# Tuning a nanobody against a phage head-tail adapter protein

The surface this nanobody covers is a patch of strands and loops on a phage head-tail adapter protein from Ligilactobacillus. It combines hydrophobic side chains, accessible backbone groups and charged residues of both signs.

Target sequence: MEKRYSFGDFRIPVTFYGASEIDSPEPNATGQTELFSGLCFPYAPSSKDYTALSSAGIKRGVTIVIPDTRGEFVPDNSMTAVVDDYRYRGVEWNVIEVRPDFDNDRYITVVMGVVQ

Starting nanobody: EVQLVESGGGLVQPGGSLRLSCAASGRIARIFVSAWYRQAPGKGRELVAGIRDNGRTGYADSVKGRFTISRDNAKNTLYLQMNSLRPEDTAVYYCVAQIFIRPRSPGMRPIARLYWGQGTLVTVSS

Modelled complex:
């Protein structure tokens, strides 16, 4: 059986933003609220991921993997994320597709892209 | 306000041992993922070791078999036991933790934030 991810692969800081009623008195400078920050494994979209991006009319994307929080944070397509890696920083990525993987160590795959 | 404070760094000879500690304090609901990173002069930060909420650990290839990460959840403290130290282990070591913050209002969900400590210097030299 092929091993998909080890813990050491999750190295890159990621922060998710969105509209939320979380206990935070001040939103960030863009008016969006930080919902979650953690460590991810980013990579270029696979052919399956690219199909999802193309169906949404999106040409530029990145896919990330994060450990599952067992429901405490659930990404959705109303959110954006910033990935703190030289290949991907400076872009506010829109969440396009979320795929949970509960068969192994419980990971969530998040396909993201630039809209317009 | 959550704070991470590292301790245990210092000067040690090659082949020696050190134990780093990282104490977390503040409005902590729980600690989820935590790790040790290091940064040698003129280089980027690199992952040394991590420990996940389920106890699984991971290590950089350069430290496997020599370093051991552990966590005491009752004390909100992360440890890094460093054995058989080499000059290339010289770096500032940083604790990082993903922490769910206890909300101000009852009934609100905890939010997860990533926190970094100030760093502690480890020097391995004769």
């Amino acid at each position: 059986m092929e091993k998909r991810y080890s813990f050491g692969d999750f190295r890159i800081p990621v922060t998710f933003y969105g509209a939320s009623e979380i206990d935070s008195p001040e939103p960030n400078a863009t008016g969006q609220t930080e919902l979650f920050s953690g460590l991810c494994f980013p990579y270029a979209p696979s052919s399956k991921d690219y199909t999802a991006l193309s169906s949404a009319g999106i040409k530029r994307g990145v896919t990330i993997v994060i450990p599952d929080t067992r429901g405490e944070f659930v990404p959705d397509n109303s959110m954006t994320a910033v990935v703190d890696d030289y290949r991907y920083r400076g872009v506010e990525w829109n969440v396009i597709e979320v795929r949970p993987d509960f068969d192994n160590d419980r990971y969530i795959t998040v396909v993201m892209g630039v809209v317009q | 306000e959550v704070q991470l404070v590292e301790s245990g760094g210092g000067l040690v000879q090659p082949g020696g041992s050190l134990r780093l500690s990282c104490a977390a304090s503040g409005r902590i609901a729980r600690i989820f993922v935590s790790a040790w990173y290091r940064q040698a002069p003129g280089k980027g930060r690199e992952l040394v070791a991590g420990i996940r909420d389920n106890g699984r650990t991971g290590y950089a290839d350069s430290v496997k078999g020599r370093f051991t990460i552990s966590r005491d959840n009752a004390k909100n403290t992360l440890y890094l036991q460093m054995n058989s130290l080499r000059p290339e282990d010289t770096a500032v070591y940083y604790c990082v933790a993903q922490i769910f913050i206890r909300p101000r209002s009852p009934g609100m969900r905890p939010i997860a934030r990533l926190y970094w400590g100030q760093g502690t210097l480890v020097t391995v030299s004769s």

Numbering is sequential along each chain and follows no antibody scheme. At the start, the nanobody's CDR1 loop lies against target P67, T69 and E72, CDR2 reaches target F7 and D105, and CDR3 runs along the target strand from E34 to L39.

All structures and outcomes here are computed predictions, untested by experiment. Each nanobody mutant is built from the current lead, the best design so far, and ranked against it.

## R104P and R113K

In CDR3, R104 has no steady partner, while R113 packs against target E34 and forms a salt bridge with it. The double mutant is predicted to bind about as well as the start, which remains the current lead. P104 also lacks a steady contact, K113 only grazes target E34 and S37, and binder L114 loses a backbone hydrogen bond to target S37. Keeping a positive charge near the glutamate may be enough.

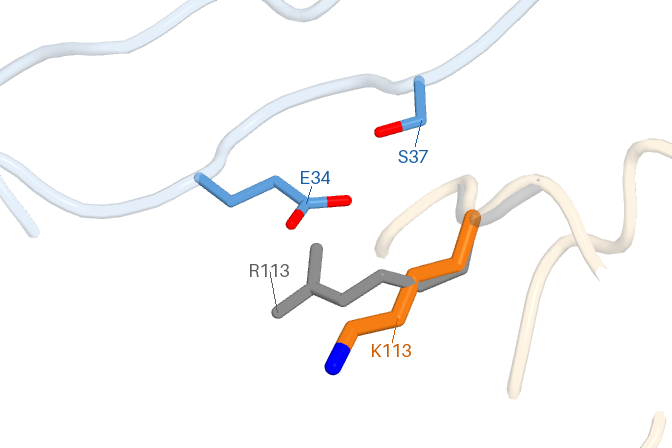
R113K near target E34 and S37, with the old side chain in gray, the new one in orange and target residues in blue. Throughout, dashed lines are the polar contacts of just the one model drawn; the text counts only contacts that most of the models share.

## R52W and L114T

R52 in CDR2 rests on target F7 and P67 and hydrogen-bonds to the backbone of target D105 and R106. L114 in CDR3 sits against target P13, S37, G38 and L39. This mutant is a far poorer predicted binder. The model cannot place it with confidence. Tryptophan may be too bulky, or threonine too small and polar, but their effects cannot be separated here.

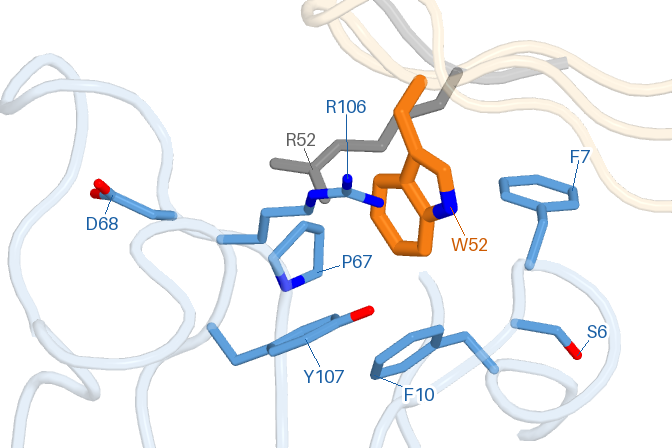
R52W among target F7, P67, R106 and Y107.

## P110M and L114V

Both mutations lie in CDR3, where P110 just brushes target E72 and L114 covers the patch around target P13 and L39. By the model, the mutant is far less likely to bind, and no reliable pose emerges. Valine is hydrophobic but may lack leucine's reach, and removing proline could also loosen the loop.

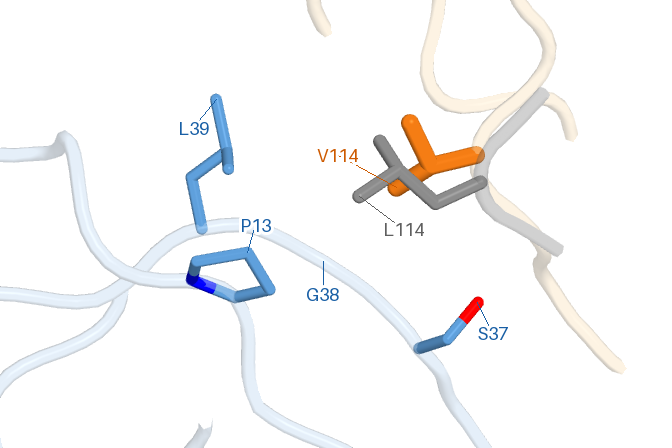
L114V beside target P13, S37, G38 and L39.

## R113S

Serine replaces the CDR3 arginine that pairs with target E34. The mutant is predicted to bind worse, and its position on the target is uncertain. Since lysine is tolerated here, the likely cost is the loss of a long, positively charged side chain near that acid.

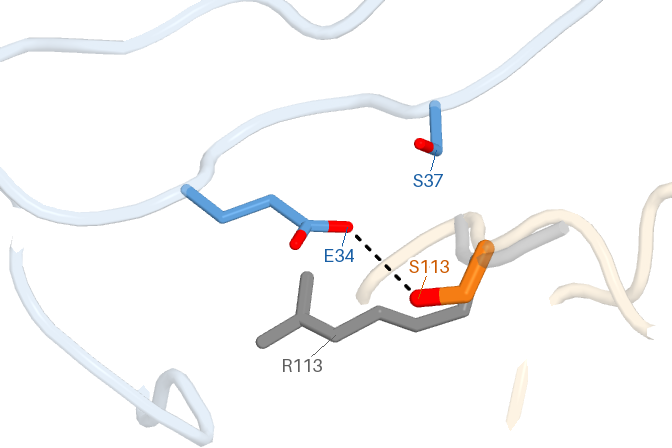
R113S next to target E34 and S37.

## R52F

This mutation puts a ring in place of the CDR2 arginine that touches target F7 and P67 and bonds to the target backbone at D105 and R106. The mutant is about as likely to bind, by the model, so the current lead stays.

F52 keeps the packing without the hydrogen bonds. Binder A35 and L47 now also meet target F7, and binder R30 bonds to the backbone of target T69. These gains may offset the loss.

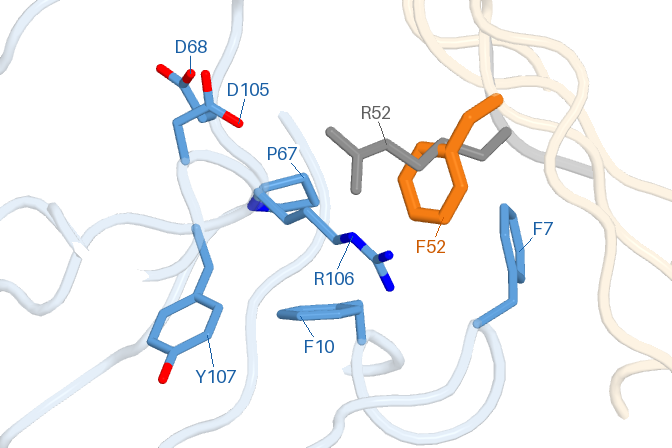
R52F with target F7, P67, D105 and R106.

## R52N and R104E

Asparagine shortens the CDR2 side chain lying on target F7 and P67, while glutamate reverses the charge at a CDR3 position with no regular target contact. The result is a poorer predicted binder with no dependable pose. Asparagine probably cannot supply the packing that arginine and phenylalanine share, although the charge reversal may contribute.

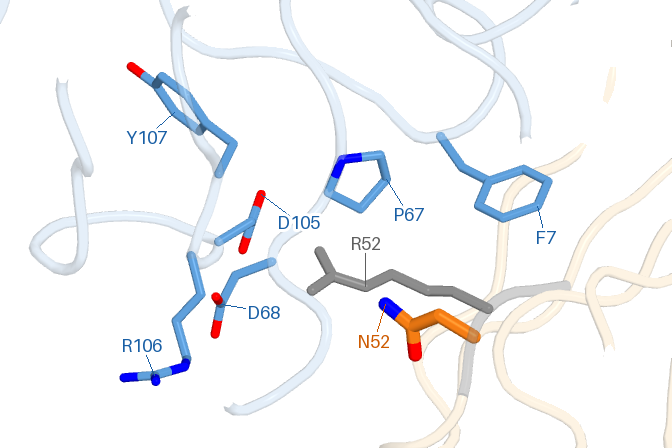
R52N near target F7, P67, D105 and R106.

## F32D and M108N

F32 in CDR1 leans on target P67 and T69, and M108 in CDR3 touches target D23. With both replaced, the nanobody is predicted to bind worse. Its new contacts cannot be read with confidence. Both mutations trade hydrophobic surface for a short polar group, and an aspartate pressed against proline would plausibly shed water without gaining a partner for its charge.

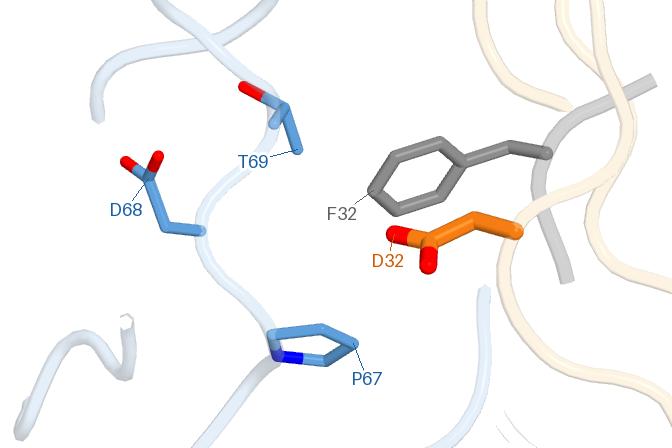
F32D beside target P67, D68 and T69.

## G50L and Q98N

G50 in CDR2 scarcely reaches target F7. Q98 in CDR3 contacts target F36 and G38 and hydrogen-bonds to the backbone of target S37. This mutant is a better predicted binder and becomes the current lead, carrying both mutations forward.

L50 now packs against target F7, while N98 keeps the backbone bond but gives up glutamine's packing. Elsewhere, binder F32 gains target F36, binder L114 stops packing against target S37, and binder R30 bonds to the backbone of target T69 while approaching the like-charged target R70. Filling the space beside an aromatic ring with leucine is an appealing explanation, but neither mutation is tested alone.

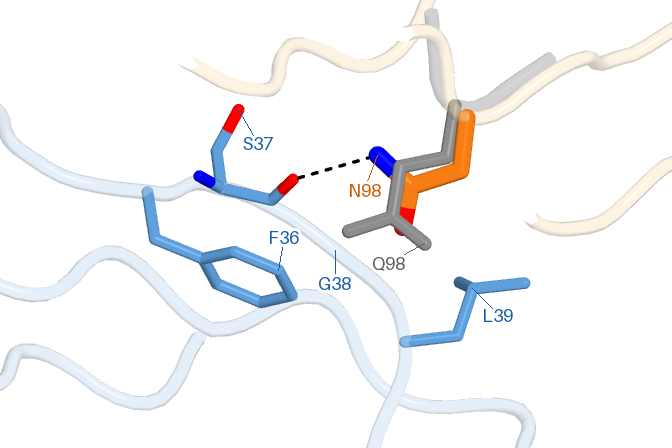
Q98N along target F36, S37, G38 and L39.

## D53Q

In the current lead, D53 of CDR2 forms a salt bridge with target R70. Substituting glutamine makes the nanobody far less likely to bind, by the model, and leaves no trustworthy pose. A neutral amide can still hydrogen-bond, but it cannot balance arginine's charge, which probably matters here.

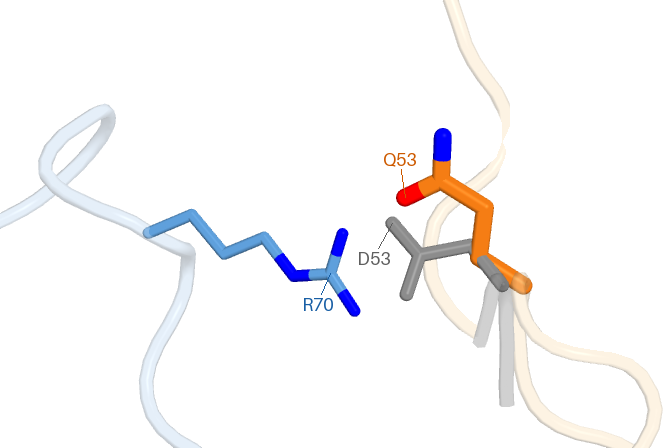
D53Q with target R70.

## S105D and A112P

In CDR3, S105 makes no lasting contact, whereas A112 touches target F36 and pairs backbone to backbone with target S37. The mutant is predicted to bind far worse, and its placement is unresolved. Proline has no backbone NH to donate and restricts the chain's shape, so it likely disrupts pairing with the target strand. An effect of the added aspartate cannot be excluded.

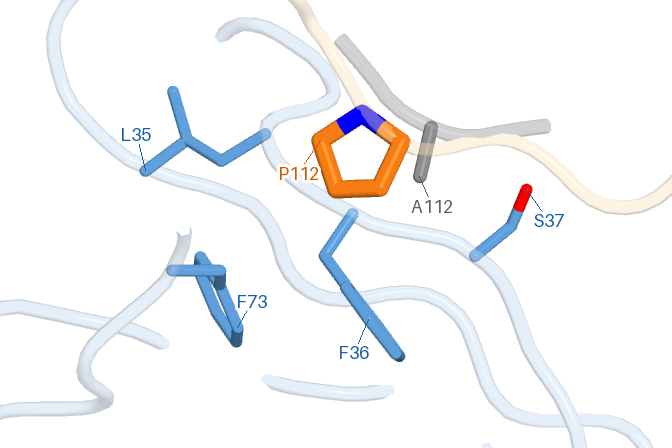
A112P beside target L35, F36, S37 and F73.

## R30F

R30 in CDR1 bonds to the backbone of target T69 and forms a salt bridge with target E72, but also lies against the positive target R70. Phenylalanine here gives a poorer predicted binder.

The ring packs against target R70 and E72 without either polar bond. Binder F32 also loses target P67 and D68, and binder F100 loses target F36. Any relief from charge repulsion seems outweighed by lost bonds and looser packing nearby.

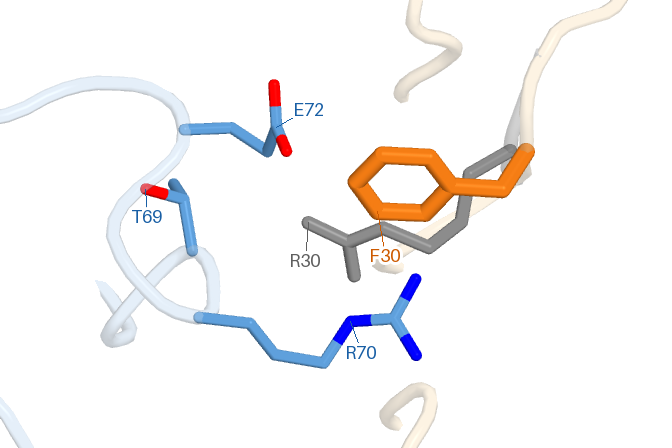
R30F near target T69, R70 and E72.

## R56S

R56 in CDR2 lies against target D105 in a salt bridge. The serine mutant is neither a better nor a poorer predicted binder, and it is not kept. S56 only skims target F7, binder R52 comes close to the like-charged target R106, and binder R30 loses its bridge to target E72. The contacts do not explain why these losses cost so little.

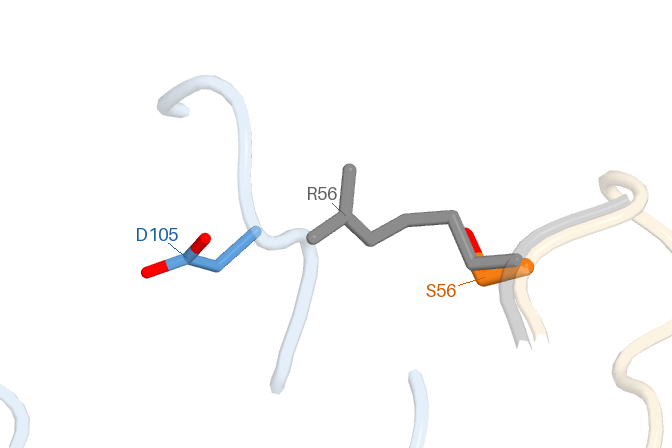
R56S with target D105.

## L114N

In the current lead, L114 of CDR3 rests on target G38 and L39. With asparagine there, the nanobody is predicted to bind far worse, and the model finds no convincing pose. The two side chains are similar in size, which points to a need for hydrophobic surface. It also suggests that losing this leucine contributes to the earlier threonine and valine results.

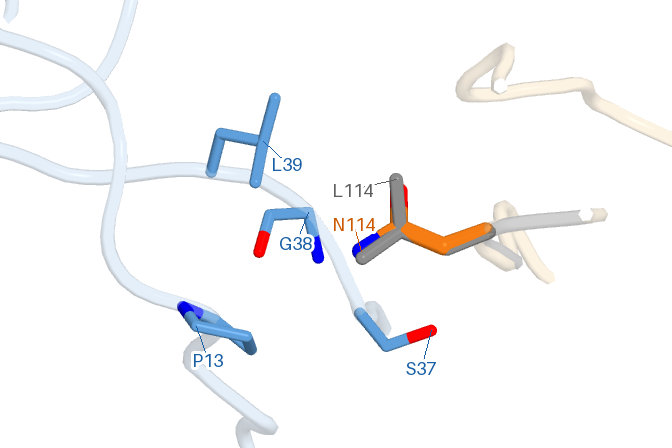
L114N laid onto the earlier design's pose, with target P13, S37, G38 and L39.

## D53N

Asparagine keeps the shape of the CDR2 aspartate paired with target R70 but removes its charge. This mutant is a far poorer predicted binder and cannot be positioned reliably. Since both amides fare alike despite their different lengths, the negative charge appears to be what counts.

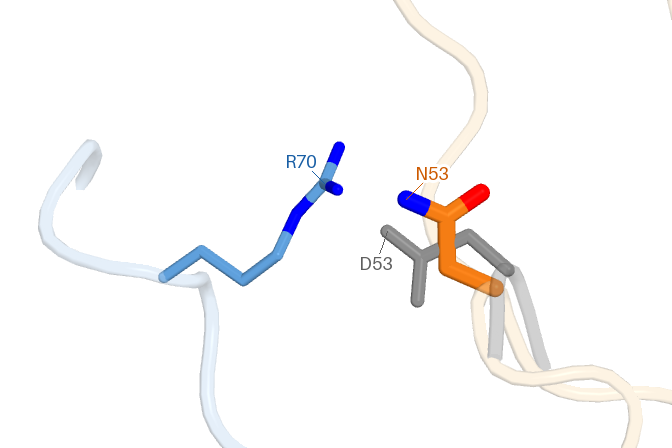
D53N laid onto the earlier design's pose, with target R70.

## F32Y

Tyrosine adds a hydroxyl to the CDR1 ring that sits against target F36, P67, D68 and T69. By the model, the mutant is more likely to bind, so F32Y joins the current lead.

Y32 retains packing with target F36, P67 and T69 and adds a hydrogen bond to the backbone of target P67. Binder R52 gains packing and a hydrogen bond with target Y107, although salt bridges from binder R30 and R109 to target E72 and E21, respectively, disappear. Unlike aspartate, tyrosine offers a polar group while preserving the ring, which probably explains the gain.

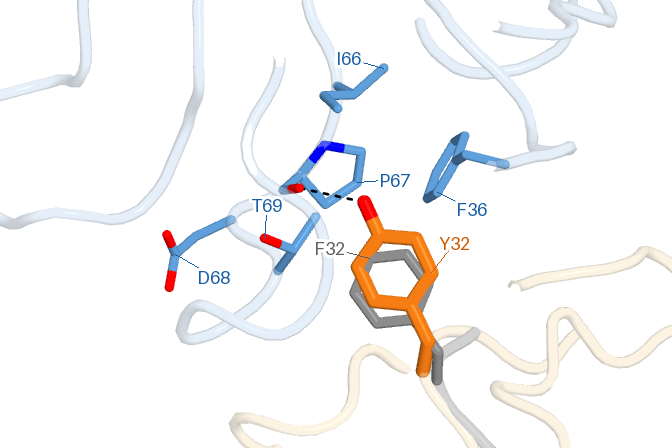
F32Y among target F36, I66, P67, D68 and T69.

## N54Y and Y59V

In CDR2, N54 has no consistent contact with the target, and Y59 lightly touches target F7. The double mutant is predicted to bind better and becomes the current lead.

Y54 hydrogen-bonds to target D68 and packs against target R70 and R106. V59 still only grazes target F7, while binder V33 picks up target P67. Aromatic rings sit favorably against arginines, making Y54 the likelier contributor, though no single mutant confirms this.

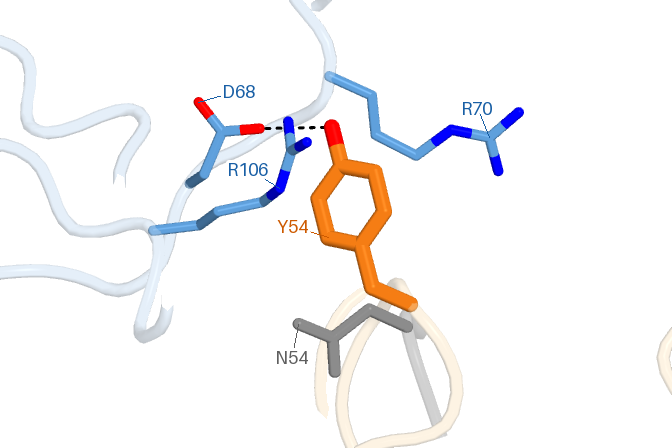
N54Y beside target D68, R70 and R106.

## The design with F32Y, G50L, N54Y, Y59V and Q98N

The best design in the series carries these five mutations. It is a far better predicted binder than the start, although confidence in its modelled interface is only moderate.

Final nanobody: EVQLVESGGGLVQPGGSLRLSCAASGRIARIYVSAWYRQAPGKGRELVALIRDYGRTGVADSVKGRFTISRDNAKNTLYLQMNSLRPEDTAVYYCVANIFIRPRSPGMRPIARLYWGQGTLVTVSS

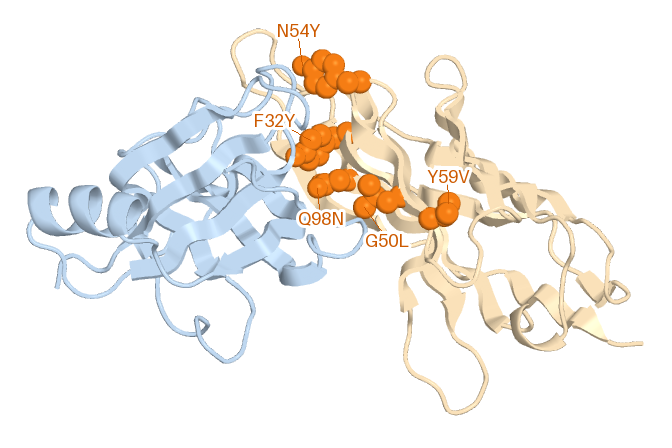
The whole final complex, with the target in pale blue, the nanobody in pale orange and side chains that differ from the start as orange spheres.

## What this target wants from a binder

Along the target strand from E34 to L39, the predictions favor a CDR3 that combines backbone hydrogen bonds with hydrophobic packing. Binder A112 pairs with the backbone of target L35 and S37, binder N98 also bonds to target S37, and binder L114 covers target L39. A positive side chain at binder position 113 suits target E34.

Around target P67 to R70, they favor a negative charge at binder position 53, arginine at 30 and tyrosine at 32. Position 52 accepts arginine or phenylalanine, both able to pack against target P67. Tyrosine at binder position 54, against target R70 and R106, and leucine at 50, over target F7, also look favorable, though each is supported only as part of a pair.

The predictions argue most directly against neutralizing binder D53 or making L114 polar, and also against serine at 113 and phenylalanine at 30. Double mutants add cautions about proline at 112, aspartate at 32, valine at 114, and tryptophan or asparagine at 52. Salt bridges need judging one by one: removing the one to target R70 is very costly in the model, while removing the one to target D105 changes little.